# Antibody changes against a DUF6233 protein

The target is a DUF6233 domain-containing protein from Streptomyces.

Target sequence: MPPPEWLIERGLDRSSLVAVHTGDCWDPGKRQMPATREQARDAIRQQVPACSKCRPDTRLGLLE

Starting antibody Fv, numbered sequentially along each chain: VH: QITLKESGPTLVKPTQTLTLTCTFSGFSMSDDGVKVSWIRQPPGKALEWLALINNYDVKENNPSLKSRLTVTKDTSKNQVVLTMTNMDPVDTATYYCARDYGSTAFDYWGQGTLVTVSS VL: DIQMTQSPSSLSTSVGDRVTITCRASQGILNYLAWYQQKPGKAPKLLIYEASTLQSGVASRFSGSGSGTDFTFTISSLQPEDVATYFCQQQLSPSMTFGQGTKLEIK

A model of the two together, with the target as the first chain:
Amino acid sequence: MPPPEWLIERGLDRSSLVAVHTGDCWDPGKRQMPATREQARDAIRQQVPACSKCRPDTRLGLLE
Amino acid sequence: QITLKESGPTLVKPTQTLTLTCTFSGFSMSDDGVKVSWIRQPPGKALEWLALINNYDVKENNPSLKSRLTVTKDTSKNQVVLTMTNMDPVDTATYYCARDYGSTAFDYWGQGTLVTVSS
Amino acid sequence: DIQMTQSPSSLSTSVGDRVTITCRASQGILNYLAWYQQKPGKAPKLLIYEASTLQSGVASRFSGSGSGTDFTFTISSLQPEDVATYFCQQQLSPSMTFGQGTKLEIK
């Protein structure tokens, strides 16, 4: 089964968004949900943190 | 209740391929946020991280050894397997497997297995 | 690779003393740093992760601080069972590097 292209990490309440990861992140934490490119972009635009280990913001071209 | 154990040959000859198996219990490679790594320690020296595999089958290898290492998992058997090609006497070390769960660093380790590379 | 420079390389002190060990990263690693204890012939034991979070079941005399490049590990009052080698480790990069270790002995 191929990995998703993007992952979004949810908080303990499973409704808050904690971080965005690339699908190939080696350390995507817990409570992951698969995400589309647009969902990942929208989350970062709404100030969800980009993972420091896999830098999805750089890969999506949203850095800065 | 969480345990890991390394198994495989303890003596290999130079140029041979080493295959080590980590068998664990108390968690699964399908668990949310799980990673298993291989780490080695030459006698009297520092720990050196080798490779990891996570629950999404994402793999990372130590770049200094990159083409020599292959890591795979068998979730149904609770196993992670390391293959290391072209062994050399400098690769003599104790080899460990260790778990990282939810980014808590290596919270559980196997006991380690000493692998000696000698003719 | 992110190099981890640990200091001192060895330390001999008395029961009840405060012990301080430092770890410096060659580049910023945020708070992605762990500390381990290793006794001869044994696997490392995790003490602290994310620079300052004490692992479950670890004695409260152990603590960690720092961020970025400079990190400190402290034993507030040394006990006889704390004789061991202590290692730091970064987890920002998947090439997760360890310090060379600090051997702690009792005078």
């Amino acid at each position: 089964m191929p990995p998703p292209e993007w992952l979004i990490e949810r908080g303990l309440d499973r409704s808050s968004l904690v971080a965005v990861h690339t699908g190939d992140c080696w350390d995507p934490g817990k409570r992951q949900m698969p995400a589309t490119r647009e969902q990942a972009r929208d989350a970062i635009r709404q100030q969800v943190p980009a993972c420091s280990k896999c830098r999805p913001d750089t890969r999506l071209g949203l850095l800065e | 209740q969480i345990t890991l154990k390394e198994s495989g040959p303890t003596l290999v000859k130079p140029t041979q391929t080493l295959t080590l198996t980590c068998t664990f219990s108390g968690f699964s490679m399908s668990d949310d946020g799980v990673k298993v790594s291989w780490i080695r320690q030459p006698p009297g020296k520092a720990l050196e991280w080798l490779a990891l595999i996570n629950n999404y089958d994402v793999k990372e290898n130590n770049p200094s050894l990159k083409s020599r290492l292959t890591v795979t998992k068998d979730t149904s058997k609770n196993q992670v397997v390391l293959t290391m090609t072209n062994m050399d006497p400098v690769d003599t070390a104790t080899y460990y497997c260790a778990r990282d769960y939810g980014s808590t660093a290596f919270d559980y380790w196997g006991q380690g297995t000493l692998v000696t590379v000698s003719s | 690779d992110i190099q981890m420079t640990q200091s001192p390389s060895s330390l001999s002190t008395s029961v009840g003393d405060r012990v301080t060990i430092t770890c410096r990263a060659s580049q910023g690693i945020l708070n992605y740093l762990a500390w381990y204890q290793q006794k001869p012939g044994k696997a490392p034991k995790l003490l602290i992760y994310e620079a300052s979070t004490l692992q479950s079941g670890v004695a409260s005399r152990f603590s960690g601080s720092g961020s970025g490049t400079d990190f400190t590990f402290t034993i507030s009052s040394l006990q006889p069972e704390d004789v061991a080698t202590y290692f730091c480790q970064q987890q920002l990069s998947p090439s997760m590097t360890f310090g060379q270790g600090t051997k702690l002995e009792i005078k």

All structures and outcomes here come from computed predictions of the interface, not from measurements of binding.

## 1. Heavy V58K and heavy S103T

Heavy V58 rests against target D24 and W26, while heavy S103 hydrogen-bonds to target D27. How do lysine and threonine fare in their places?

Prediction: The candidate is inferior to the starting design by the score. It cannot be placed reliably on the target, so no contacts reveal which change is responsible.

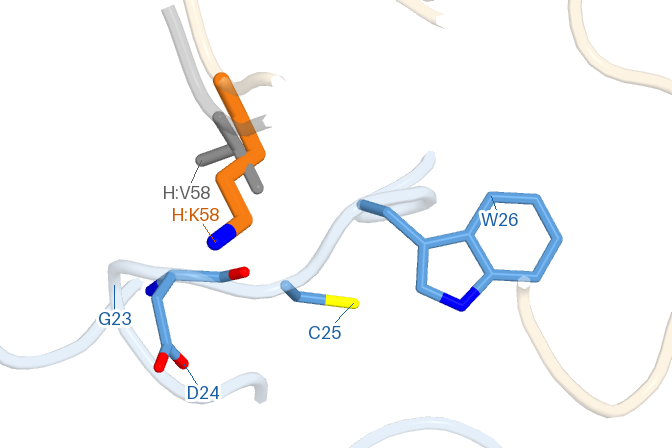
Heavy V58K beside target G23, D24, C25 and W26, with the old side chain gray, the new one orange and the target blue. The close-ups each come from a single predicted structure, whose polar contacts are dashed; only those that persist from model to model count as bonds in the text.

## 2. Heavy K35Y and heavy L52Y

Both original residues touch target W26, and heavy K35 also forms a salt bridge with target D27. What happens when both become tyrosine?

Prediction: A large predicted loss follows, with no dependable bound arrangement. Two added rings may crowd target W26, though their effects cannot be separated.

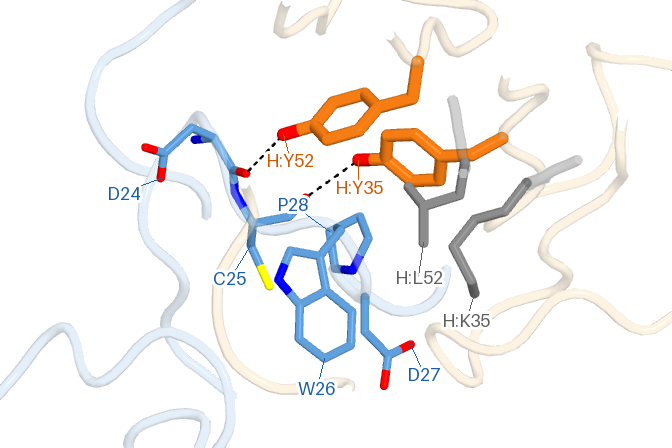
Heavy K35Y and L52Y with target D24 through P28.

## 3. Light N31K and light Q91T

Light N31 has no consistent contact with the target, and the backbone of light Q91 hydrogen-bonds to target K53. What do lysine and threonine do here?

Prediction: By the score, this pair is inferior. Light K31 also lacks a regular partner, light T91 keeps the backbone bond, and heavy D32 and Y56 gain hydrogen bonds to target Q32. These contacts do not explain the loss.

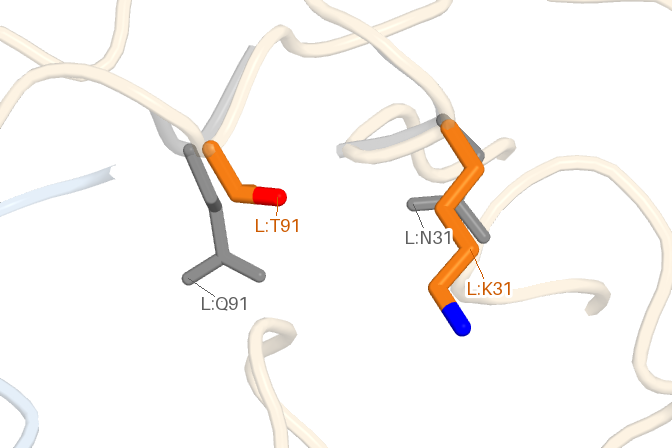
Light Q91T and N31K, with no target residue near enough to be drawn.

## 4. Heavy D32Q and light P94M

Heavy D32 lies against target K30 and hydrogen-bonds to the backbone of target R31. Light P94 touches target W26. Do longer side chains make a difference?

Prediction: The score is essentially unchanged. Heavy Q32 meets target Q32 and bonds to its backbone, while light M94 stays against target W26. Heavy G33, N55 and Y56 gain contacts with target G29, Q32 and P3 respectively, and heavy E60 loses target W26. These shifts may offset one another.

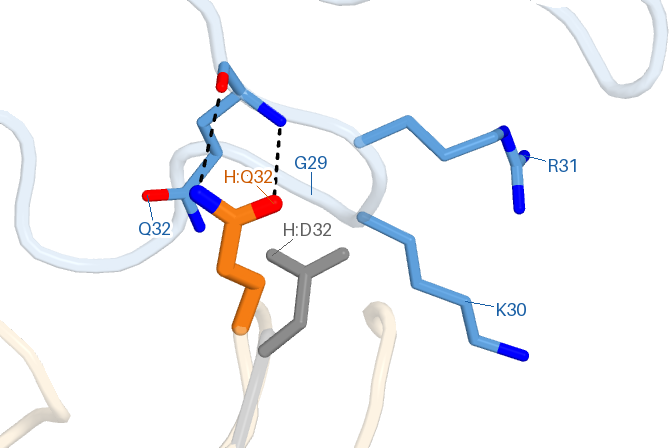
Heavy D32Q beside target G29, K30, R31 and Q32.

## 5. Light M96A

Light M96 is among the side chains surrounding target W26. What follows from trimming it to alanine?

Prediction: The candidate is about level with the start. Light A96 no longer reliably reaches the target, heavy E60 leaves target W26, and light Q91 loses its bond to target K53. Those contacts appear dispensable in this setting.

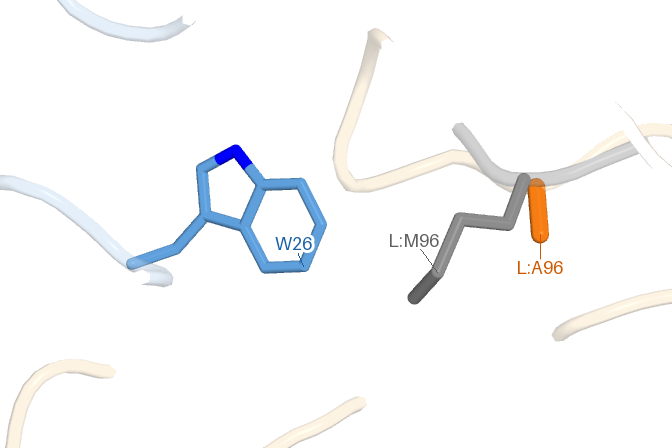
Light M96A next to target W26.

## 6. Heavy K35I

Heavy K35 lies along target W26 and D27, pairing its charge with the aspartate. How does a hydrophobic isoleucine compare?

Prediction: Isoleucine is superior by the score, and heavy K35I is carried forward. It touches both target residues without the salt bridge. A compact nonpolar group may suit the tryptophan while avoiding the cost of stripping water from a lysine. The tyrosine in candidate 2 may have been too bulky to do the same.

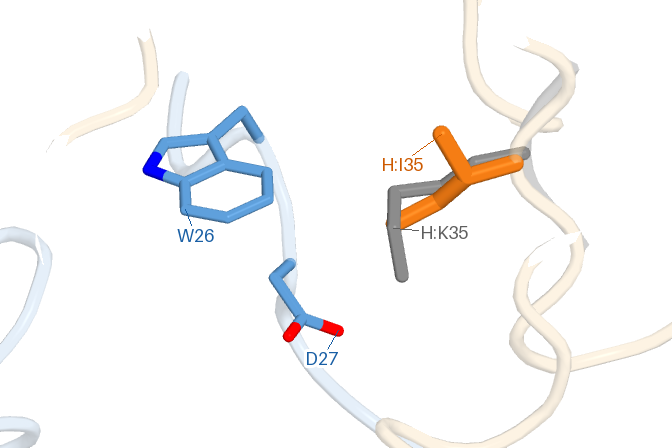
Heavy K35I with target W26 and D27.

## 7. Heavy Y101D

Heavy Y101 leans on target K30. What is the effect of putting a negative charge near that lysine?

Prediction: There is no appreciable change, and tyrosine stays. Heavy D101 only grazes target K30, with no salt bridge, and heavy S103 loses its hydrogen bond to target D27. Neither that bond nor the ring seems essential.

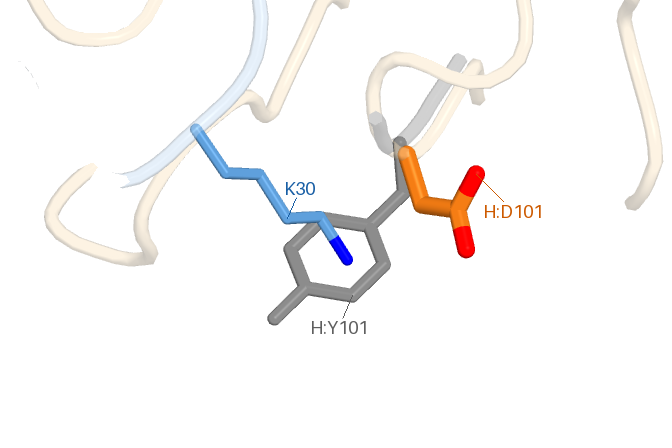
Heavy Y101D beside target K30.

## 8. Light L92W

Light L92 sits against target S52 and K53. How does a broad tryptophan ring fare on this loop?

Prediction: The change brings a predicted loss. Light W92 merely brushes target W26, S52 and K53. Heavy D32 moves its bond from the backbone of target R31 to that of Q32, and heavy Y56 trades target P28 for P4. The ring probably fits less snugly than leucine and nudges the interface.

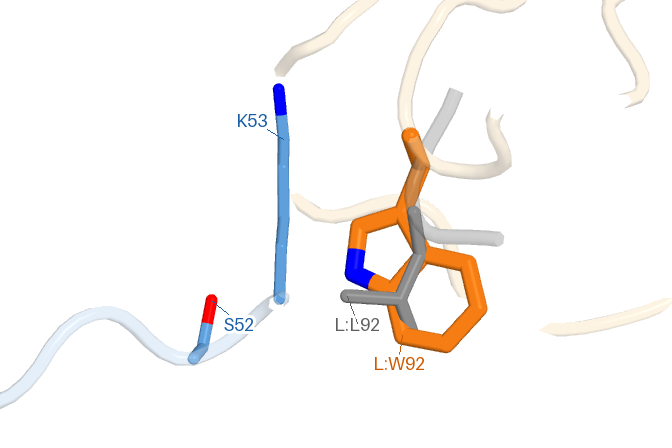
Light L92W with target S52 and K53.

## 9. Heavy N54F and heavy S103Y

Heavy N54 hydrogen-bonds to the backbone of target C25 and W26, and heavy S103 bonds to target D27. What if both become aromatic?

Prediction: This candidate is far inferior by the score, and its position on the target is uncertain. Phenylalanine cannot reproduce the amide's hydrogen bonds, and either ring might cause crowding, but neither change is tested alone.

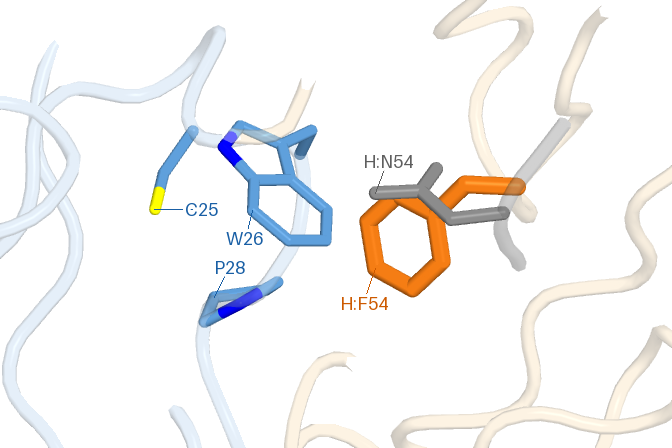
Heavy N54F, overlaid on the earlier design's pose, with target C25, W26 and P28.

## 10. Heavy E60R and light P94S

In the best design so far, heavy E60 just skims target W26, while light P94 rests on it. How do arginine and serine compare?

Prediction: The pair yields a predicted gain, and both changes are kept. Heavy R60 hydrogen-bonds to the backbone of target D24, and light S94 maintains contact with target W26. A long, positive hydrogen-bond donor plausibly suits this acidic loop better than glutamate, although serine may contribute too.

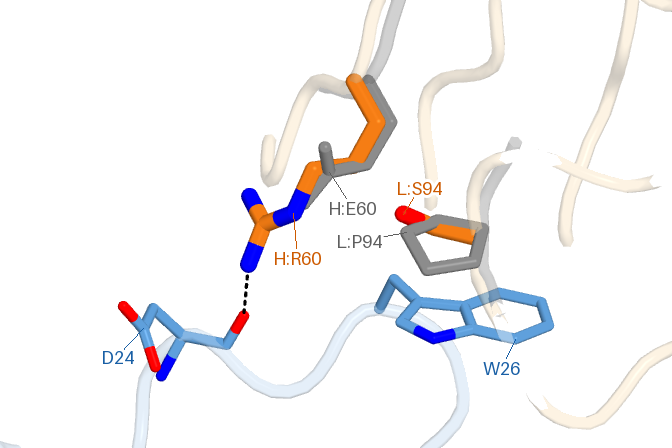
Heavy E60R and light P94S with target D24 and W26.

## 11. Heavy R60G

Heavy R60 now bonds to the backbone of target D24. What happens when its side chain is removed?

Prediction: Glycine is inferior by the score and makes no lasting target contact. This single change suggests that arginine contributes in its own right, probably through that bond, though glycine's flexibility could also matter.

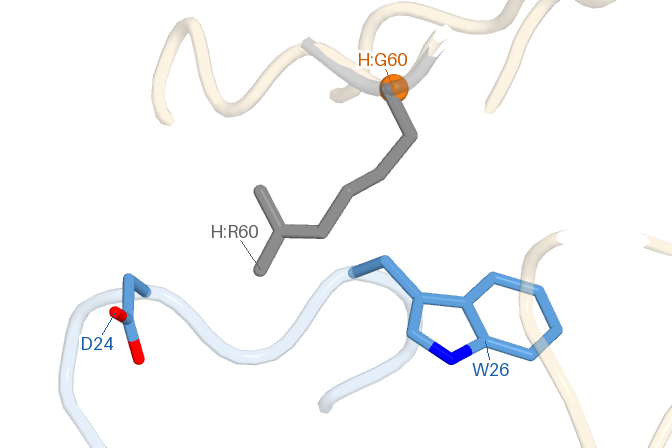
Heavy R60G near target D24 and W26.

## 12. Heavy Y56L and light Q91N

Heavy Y56 contacts target L7, P28 and Q32, while light Q91 now only brushes target W26 and K53. What comes of making both smaller?

Prediction: The score holds about steady, and the pair is not adopted. Heavy L56 retains contact with target Q32, light N91 bonds through its backbone to target K53, and heavy R60 gains a salt bridge with target D24. Either the tyrosine adds little or the new bonds compensate.

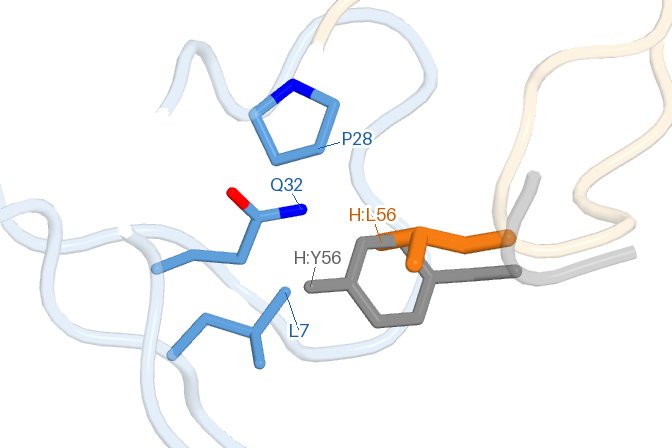
Heavy Y56L with target L7, P28 and Q32.

## 13. Heavy Y101Q and light M96Y

Heavy Y101 touches and hydrogen-bonds to target K30, and light M96 lies against target W26. How does the design respond to glutamine and tyrosine?

Prediction: The predicted loss is large, and no trustworthy complex emerges. Since heavy position 101 tolerates aspartate and light position 96 tolerates alanine in earlier candidates, crowding by light Y96 is a reasonable guess. A cost from glutamine remains possible.

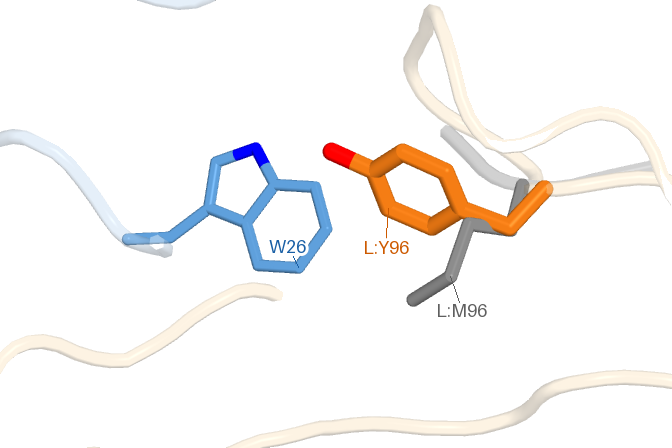
Light M96Y beside target W26.

## 14. Heavy Y56L and heavy D100S

Heavy Y56 lies against target L7, P28 and Q32, and heavy D100 sits near target D27, which is also negative. What do leucine and serine bring?

Prediction: The candidate is superior by the score and becomes the best design so far. Heavy L56 lightly touches target L7, G23, P28 and Q32, while heavy S100 has no persistent target partner. Heavy D32 settles against target Q32, bonding to its backbone instead of that of target R31, and heavy G33 gains a backbone-to-backbone bond with target G29. Relief of charge repulsion is the likeliest reason, since heavy Y56L brings no gain in candidate 12, but neither candidate isolates a change.

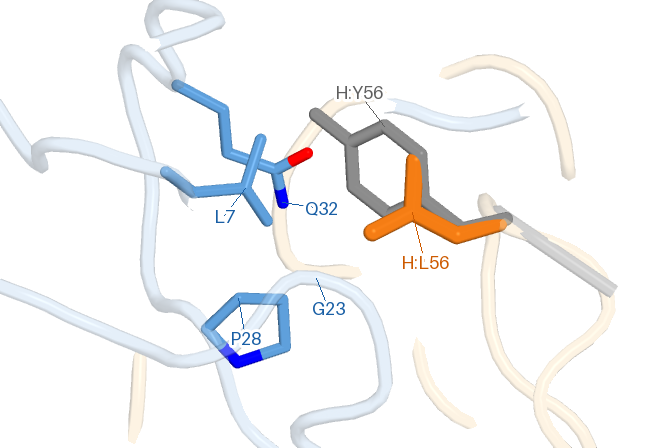
Heavy Y56L with target L7, G23, P28 and Q32.

## 15. Heavy Y101Q and light Y32V

Each tyrosine rests against a lysine, heavy Y101 on target K30 and light Y32 on target K53. What results from replacing both rings?

Prediction: By the score, the result is far inferior. Heavy Q101 still meets target K30, but light V32 scarcely reaches target K53. Heavy D32 returns to the backbone of target R31 and swaps its earlier contacts with target Q32 for a different hydrogen bond, while heavy G33 loses target G29. Losing the ring against target K53 may matter most, though heavy Y101Q appears in candidate 13 too and cannot be cleared.

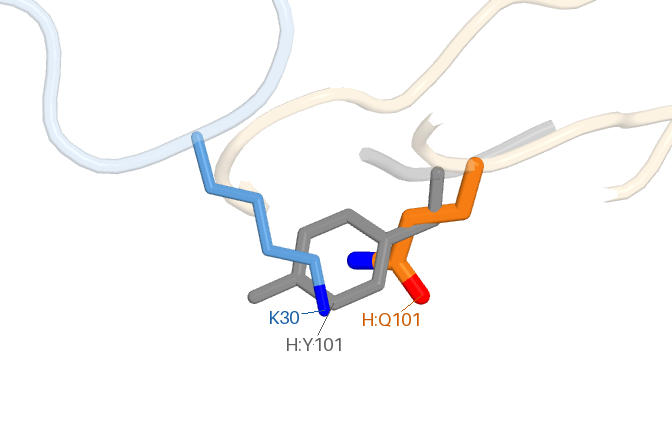
Heavy Y101Q next to target K30.

## 16. Heavy L56A and light L92M

Heavy L56 grazes target L7, G23, P28 and Q32, and light L92 rests on target S52. How do alanine and methionine perform?

Prediction: Together they give a predicted loss. Heavy A56 has no regular target contact, while light M92 still touches target S52. Leucine's faint contacts at heavy position 56 may count, or flexible methionine may be costlier to hold in place.

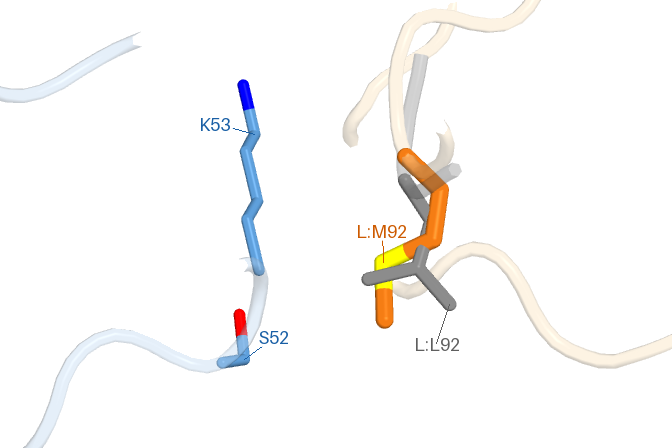
Light L92M with target S52 and K53.

## What the predictions favor

The best design overall is candidate 14, which carries heavy K35I, Y56L, E60R and D100S together with light P94S. It is far superior to the start by the score, and its interface is modelled with confidence.

Final sequence: VH: QITLKESGPTLVKPTQTLTLTCTFSGFSMSDDGVIVSWIRQPPGKALEWLALINNLDVKRNNPSLKSRLTVTKDTSKNQVVLTMTNMDPVDTATYYCARSYGSTAFDYWGQGTLVTVSS VL: DIQMTQSPSSLSTSVGDRVTITCRASQGILNYLAWYQQKPGKAPKLLIYEASTLQSGVASRFSGSGSGTDFTFTISSLQPEDVATYFCQQQLSSSMTFGQGTKLEIK

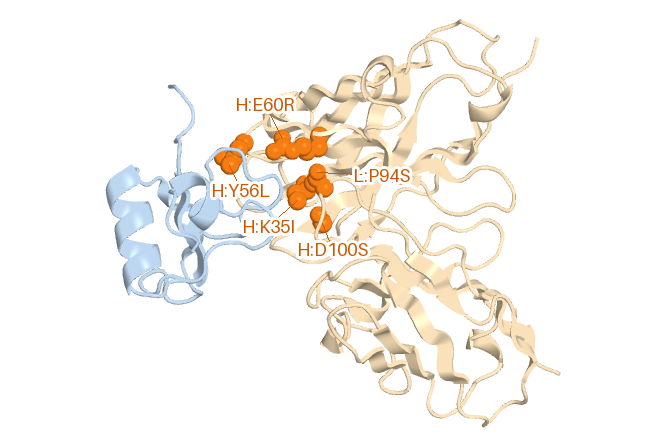
The whole final complex, with the target pale blue, the binder pale orange and the side chains that differ from the start as orange spheres.

The modelled interface centers on target W26 and its acidic loop. The predictions favor moderately sized nonpolar side chains around this tryptophan, as at heavy I35, L52 and V58. Light S94 and M96 complete the surround, though the methionine can be shortened. Polar groups hold the target's backbone: the amide of heavy N54 bonds to target C25 and W26, and the long donor of heavy R60 reaches target D24. Near target D27, a small neutral residue at heavy position 100 appears preferable to an acid.

On one flank, heavy D32, G33, N55 and Y101 engage the stretch from target G29 to Q32, with some latitude at heavy positions 32 and 101. On the other, the predictions favor keeping the ring of light Y32 against target K53, which the backbone of light Q91 also bonds to, and leucine at light position 92 against target S52.

They weigh against tryptophan at light position 92 and glycine at heavy position 60. Less certainly, because the evidence comes from paired changes, they also disfavor new aromatic rings around target W26, lysine at heavy position 58, alanine at heavy position 56, and giving up heavy N54 or light Y32.